The target was a UPF0033 domain-containing protein from Chloroflexota, possibly one domain of it.

Target sequence: MDRRQSDRTYQLIGCPDFLSHRKGIPMALKQLDVRGEICPYPMMKTVQALKKLSPADQGLEVITDHAPALETIPTQAARLGYQATIEETGSPEWRITLTRS

Starting nanobody (both chains numbered sequentially): QVQLVESGGGLVQAGGSLRLSCAASGRLSRRASFGWFRQAPGKEREIVGAILSSGYFTYYADSVRGRVTISRDYAQNTVYLQMNSLKPEDTAVYYCAANEKRIIKVNGGSEPYDYWGQGTQVTVSS

Structure prediction before any mutation:
């Protein structure tokens, strides 16, 4: 039931027993959709989102259709202590997953 | 079943160049993504670079950036690692790796690769 958390980090309403203590929101990746955006906005928004992550967040998934972001986003995320993977999800569309080590 | 076979390793002087090849055989999809890795004695295996299945993007580790190039021959299902300006620190066993998930890791790690070659030794003398 509780497969993925988005920017909706509010308490999950209607989830059984796990909500009774609501302290432990499952560690999840926040999502950032920057499709349709071009330099510098995919990288800039990604850095801003990474800096706003709470300790409970494992990282960020960034969806982009801007090929230069494939270089700039991982480079800047590494400076913030994030590892990166890149998945081809369309043509042209990529998912960049940024996680703490 | 998939086999990856590296070749092109050997002994080379510092400042020299070497081209490694990774021939893929068997039923590996032409949509596979490839990575090149290396492991020096006493060190953890580290990524050298990776190429997405489409070829639209190549990643290079900072330690080799500007000195290596990854390319792919789709007709022969072969991936190359061209290494220039070699340094003694580049001495390692070099491995080719592949997955069929169209994913590359750009910061360390051997995930998500499912197939690995047996490696080829590169030795750079001073």
């Amino acid at each position: 039931m509780d497969r993925r958390q988005s920017d909706r980090t509010y308490q999950l309403i209607g989830c059984p027993d796990f909500l009774s203590h609501r302290k432990g929101i499952p560690m999840a990746l926040k999502q950032l959709d920057v499709r349709g955006e071009i330099c510098p906005y995919p990288m800039m928004k990604t850095v801003q989102a990474l800096k706003k992550l709470s300790p409970a967040d494992q990282g960020l998934e960034v969806i982009t259709d801007h090929a230069p972001a494939l270089e700039t986003i991982p480079t800047q995320a590494a400076r913030l202590g994030y590892q990166a993977t890149i998945e081809e999800t369309g043509s042209p569309e990529w998912r960049i997953t940024l996680t703490r080590s | 079943q998939v086999q990856l076979v590296e070749s092109g390793g050997g002994l080379v002087q510092a400042g020299g160049s070497l081209r490694l090849s990774c021939a893929a055989s068997g039923r590996l999809s032409r949509r596979a993504s490839f990575g090149w890795f290396r492991q020096a004695p006493g060190k953890e295996r580290e990524i050298v670079g990776a190429i997405l299945s489409s070829g639209y993007f190549t990643y290079y580790a900072d330690s080799v950036r500007g000195r290596v190039t990854i390319s792919r021959d789709y007709a022969q299902n072969t991936v190359y690692l061209q290494m220039n300006s070699l340094k003694p620190e580049d001495t390692a066993v070099y491995y080719c790796a592949a997955n069929e998930k169209r994913i590359i890791k750009v910061n360390g790690g051997s995930e998500p690769y499912d197939y690995w070659g047996q490696g080829t030794q590169v030795t750079v003398s001073s």

All structures and binding effects here were computed, not observed.

Scoring of glutamate in place of the binder's Leu52 put the first mutant far below the starting design, which remained the template. This CDR2 leucine had rested against the target's Glu88, and the mutant could not be placed reliably. Repulsion between two acids was a plausible cause.

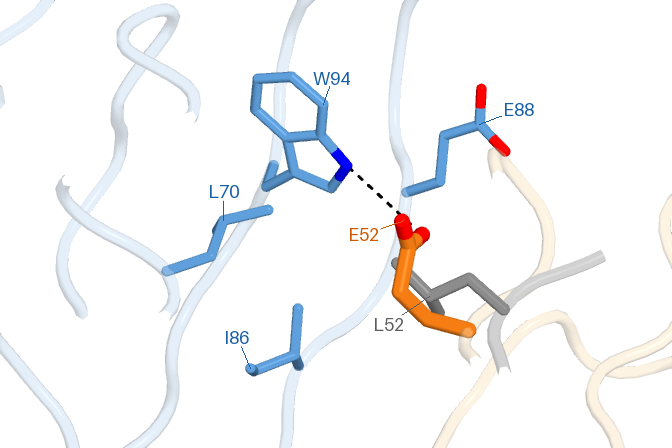
Glutamate in place of Leu52 near target Ile86 and Glu88, with old side chains gray, new ones orange and target residues blue. Throughout, dashed lines are the polar contacts of just the one model drawn; the discussion ignores those that don't recur across predictions.

In this model, arginine in place of Leu52, with leucine in place of both Phe57 and Ile104, appeared to leave the binder far worse at binding. Phe57 had covered the target's Leu70, Glu71 and Ile86, while Ile104, in CDR3, had made a backbone hydrogen bond with Ile86. With no dependable pose, the blame could not be divided.

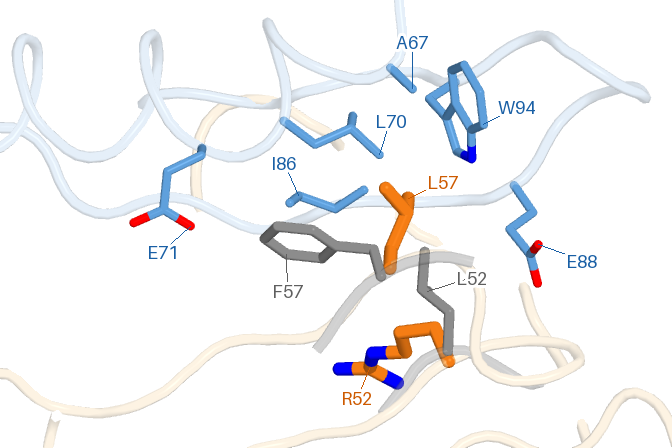
Arginine at 52 and leucine at 57, laid onto the earlier pose near target Leu70, Glu71 and Glu88.

Following isoleucine in place of Lys105, glycine in place of Val106 and valine in place of Pro112, the predicted complex was less stable. Lys105 had hydrogen-bonded to the target's Gln83, Val106 had nestled against Pro74, Ala84 and Ile86, and Pro112 had no lasting contact. The new pose was uncertain, but glycine may have emptied a hydrophobic patch.

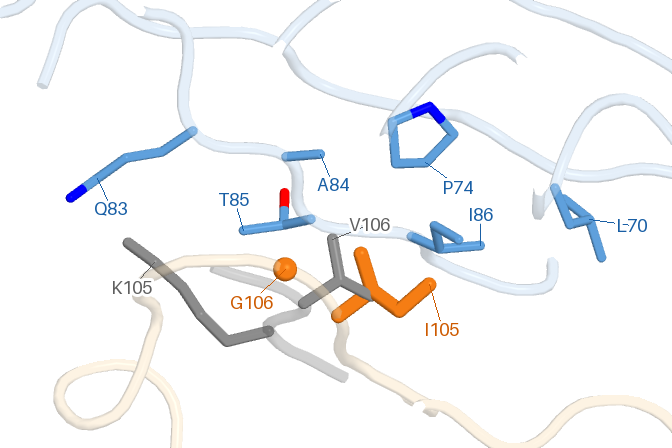
Isoleucine at 105 and glycine at 106 near target Pro74, Gln83 and Ile86.

According to the prediction, the mutant with tyrosine in place of Ile103 bound worse than the template. Isoleucine had leaned on the target's Glu87, whereas the mutant found no convincing position. A ring may have been too bulky beside that strand.

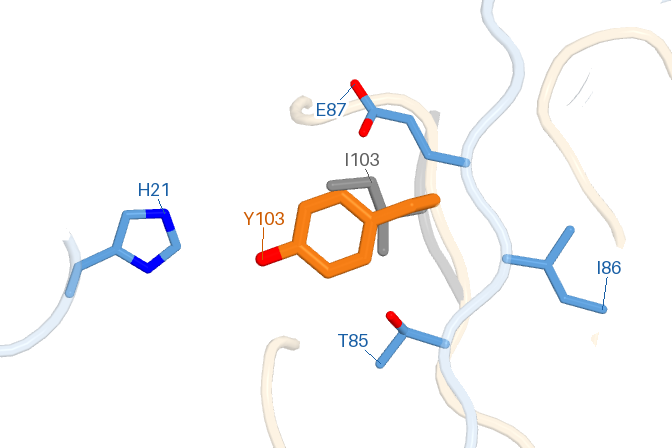
Tyrosine in place of Ile103 near target Thr85 and Glu87.

From what the model said, arginine in place of Lys101, leucine in place of Val106 and glutamate in place of Ser110 likely enhanced binding, making this mutant the template. Leu106 still met the target's Pro74 and Ile86 and kept its backbone bond to Ala84. Arg101 only grazed Glu87, as lysine had, and position 110 still had no stable contact. The binder's Asn107 replaced Lys105 in bonding to Gln83, and its Arg102 gained a hydrogen bond to Glu88's backbone. No swap could be credited alone.

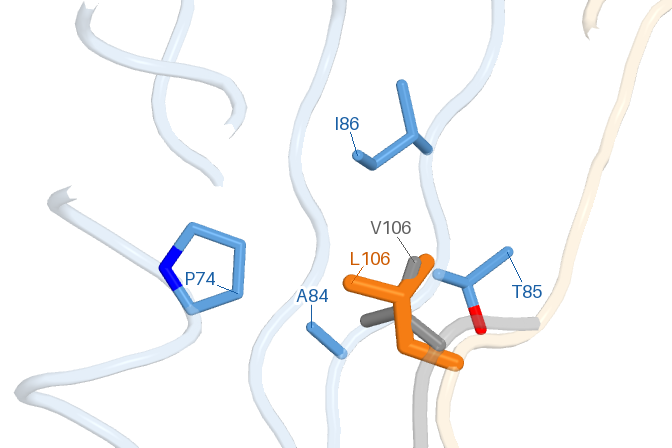
Leucine in place of Val106 near target Pro74, Ala84 and Ile86.

Scoring of tryptophan in place of Ile103 put it far below the template. Isoleucine had lain against the target's Glu87, and the mutant had no trustworthy pose. A larger ring and a larger penalty than tyrosine's again suggested limited room.

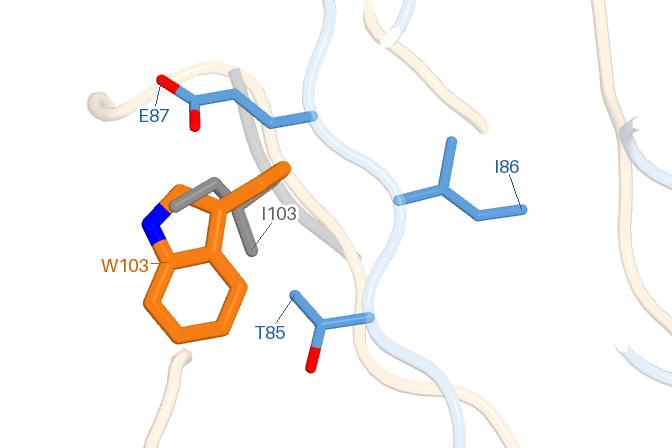
Tryptophan in place of Ile103 near target Thr85 and Glu87.

In this model, threonine in place of Ile103 appeared to improve binding, and it joined the template. It merely brushed the target's Thr85, Ile86 and Glu87, and the recently gained bonds from the binder's Arg102 and Asn107 disappeared, so contacts did not explain the gain. Threonine is small, polar and comfortable in strands, which may have suited its polar neighbors.

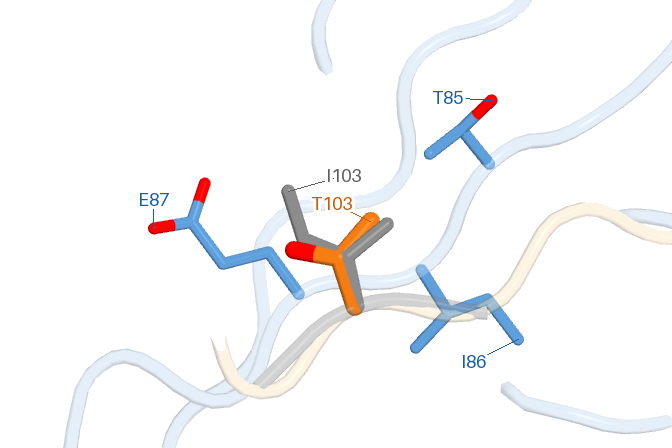
Threonine in place of Ile103 beside target Thr85, Ile86 and Glu87.

Following alanine in place of Tyr56, the modelled complex was more stable, and the swap was kept. The CDR2 tyrosine had pressed on the target's Ala67 and Trp94, while alanine only skimmed Glu88 and Trp94. Fitting the ring there perhaps cost more than its contacts returned.

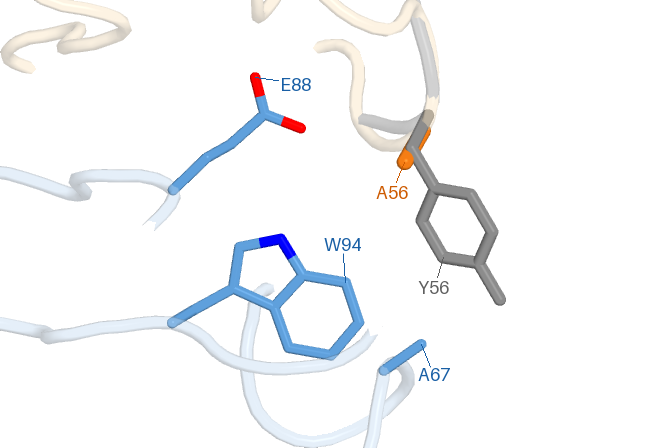
Alanine in place of Tyr56 near target Ala67, Glu88 and Trp94.

According to the prediction, the mutant with threonine in place of Ser53 and glycine in place of Asn107 bound better, so it became the template. Ser53 had hydrogen-bonded to the target's Glu88, which threonine hardly reached, and glycine gave up asparagine's faint contacts with Tyr82, Gln83 and Ala84. These losses left the gain unexplained, though glycine may have eased a turn in CDR3.

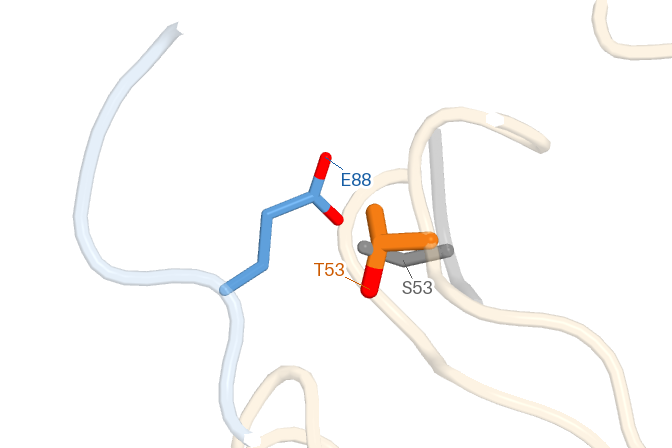
Threonine in place of Ser53 beside target Glu88.

From what the model said, tyrosine in place of Ala56 likely diminished binding. The restored ring settled on the target's Trp94, but the binder's Arg102 stopped resting against Glu88. Tested in both directions, this position favored alanine.

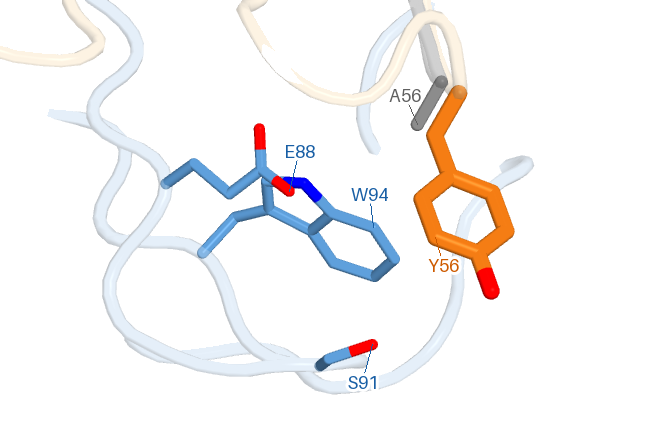
Tyrosine in place of Ala56 near target Glu88 and Trp94.

Scoring of aspartate in place of Leu106 put it far below the template, with no reliable pose. Leucine had sat against the target's Pro74, Ala84 and Ile86, where helix meets strand. A charge would probably have lost water there without finding a partner.

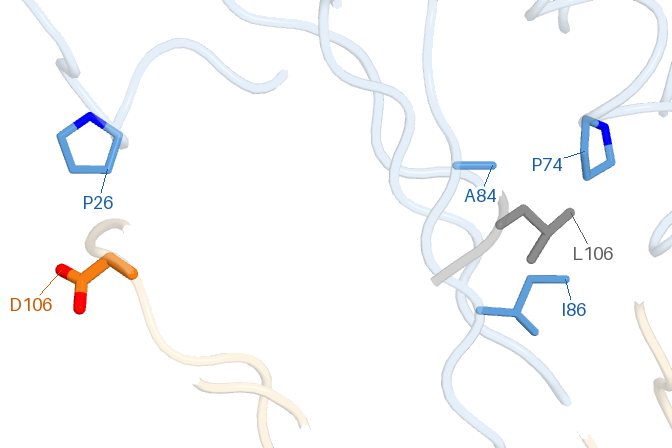
Aspartate in place of Leu106, laid onto the earlier pose near target Pro74, Ala84 and Ile86.

In this model, methionine in place of Phe57, histidine in place of Lys105 and isoleucine in place of Leu106 appeared to weaken binding greatly. His105 and Ile106 preserved their predecessors' contacts, and the binder's Ala56 gained contact with the target's Trp94. Met57 held Leu70 and Glu71 but lost Ile86, making the missing ring a suspect, though an unproven one.

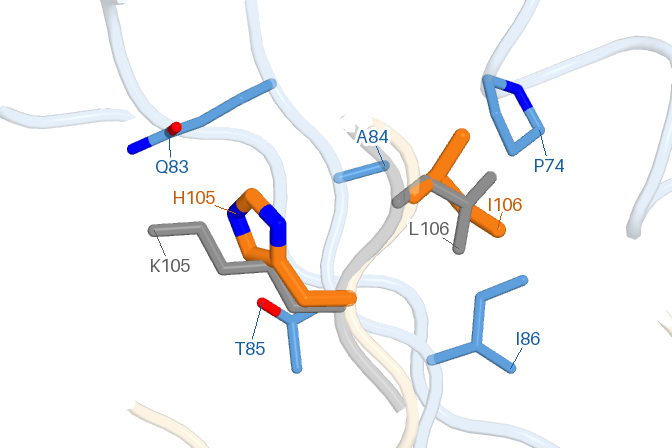
Histidine at 105 and isoleucine at 106 near target Pro74, Gln83 and Ile86.

Following tyrosine in place of Thr53, valine in place of Phe57 and methionine in place of Thr103, the predicted complex was far less stable. Tyr53 still only grazed the target's Glu88, and Met103 lay against Thr85 and Glu87. Val57 lost Glu71, while the binder's Leu52 lost Ile86 and its Ser54 lost a backbone bond to Glu88. CDR2 seemed to have loosened.

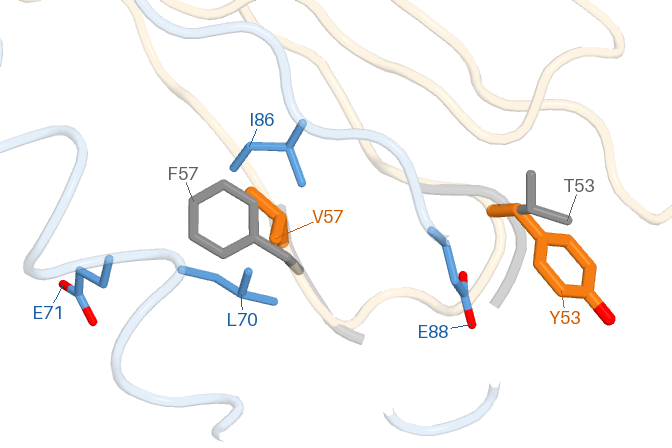
Tyrosine at 53 and valine at 57 near target Leu70, Glu71 and Glu88.

According to the prediction, the mutant with phenylalanine in place of Leu52, tyrosine in place of Arg102 and leucine in place of Ile104 bound far worse. Leu52 had touched the target's Ile86, and Arg102 and Ile104 had paired backbones with Glu88 and Ile86. New bulk may have disturbed that pairing, but the pose was too uncertain to tell.

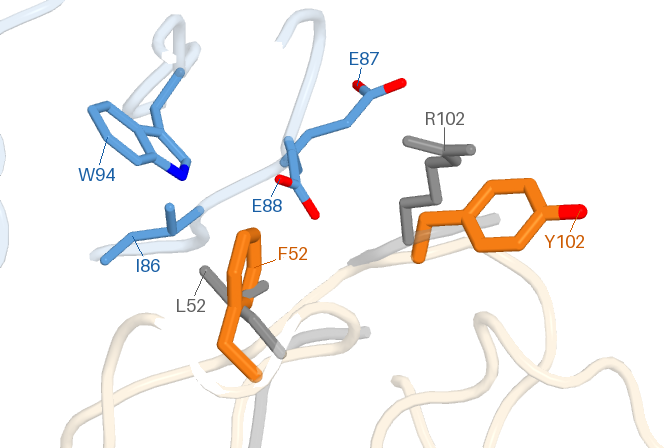
Phenylalanine at 52 and tyrosine at 102 near target Ile86 and Glu88.

From what the model said, isoleucine in place of Lys105 and valine in place of Leu106 likely reduced binding. Valine kept leucine's contacts, and the binder's Ala56 gained contact with the target's Trp94. Ile105 lay on Gln83 and Thr85 but could not supply lysine's hydrogen bond to Gln83. Either swap may have contributed.

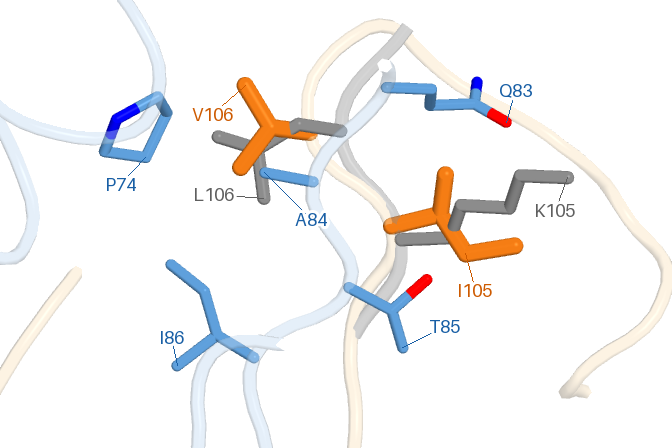
Isoleucine at 105 and valine at 106 near target Pro74, Gln83 and Thr85.

Scoring of arginine in place of both Thr53 and Thr103, with asparagine in place of Ser54, put this mutant far below the template. The threonines had touched the target lightly, while Ser54 had hydrogen-bonded to its Glu88. No credible pose emerged despite the nearby acids, perhaps because of crowding or the loss of serine.

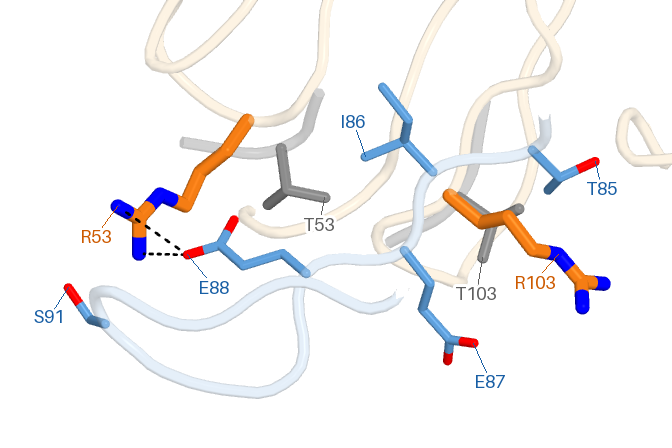
Arginines at 53 and 103 near target Glu87 and Glu88.

The best design was therefore the template carrying Thr53, Ala56, Arg101, Thr103, Leu106, Gly107 and Glu110. It was predicted to bind far better than the start, with a confidently modelled interface.

Final sequence: QVQLVESGGGLVQAGGSLRLSCAASGRLSRRASFGWFRQAPGKEREIVGAILTSGAFTYYADSVRGRVTISRDYAQNTVYLQMNSLKPEDTAVYYCAANERRTIKLGGGEEPYDYWGQGTQVTVSS

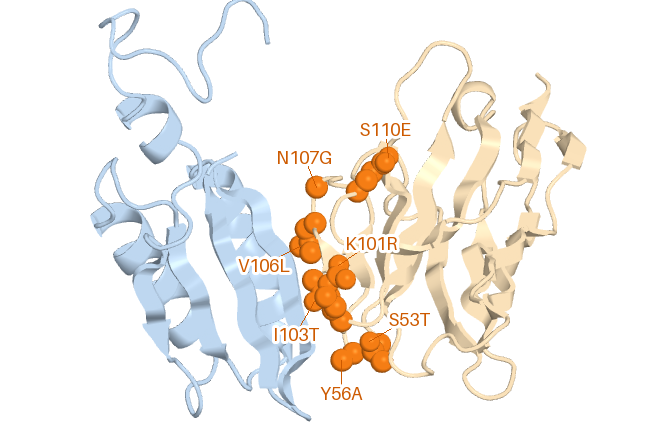
The final complex, with the target pale blue, the binder pale orange and side chains changed from the start as orange spheres.

The predictions favored a CDR3 running along the target's strand, with the backbones of binder residues 102, 104 and 106 bonded to target Glu88, Ile86 and Ala84. Leucine at 106 and phenylalanine at 57 covered the largely hydrophobic surface from the helix's Leu70, Glu71 and Pro74 across to Ile86, which the binder's Leu52 also touched. Its Ser54 and Lys105 supplied hydrogen bonds to target Glu88 and Gln83, although the evidence for keeping Ser54, Phe57 and Lys105 came only from combined swaps.

Between these anchors, the predictions preferred small side chains: alanine at binder position 56 and threonine at 103. They disfavored tyrosine at 56, large aromatic rings at 103, and acids at 52 or 106.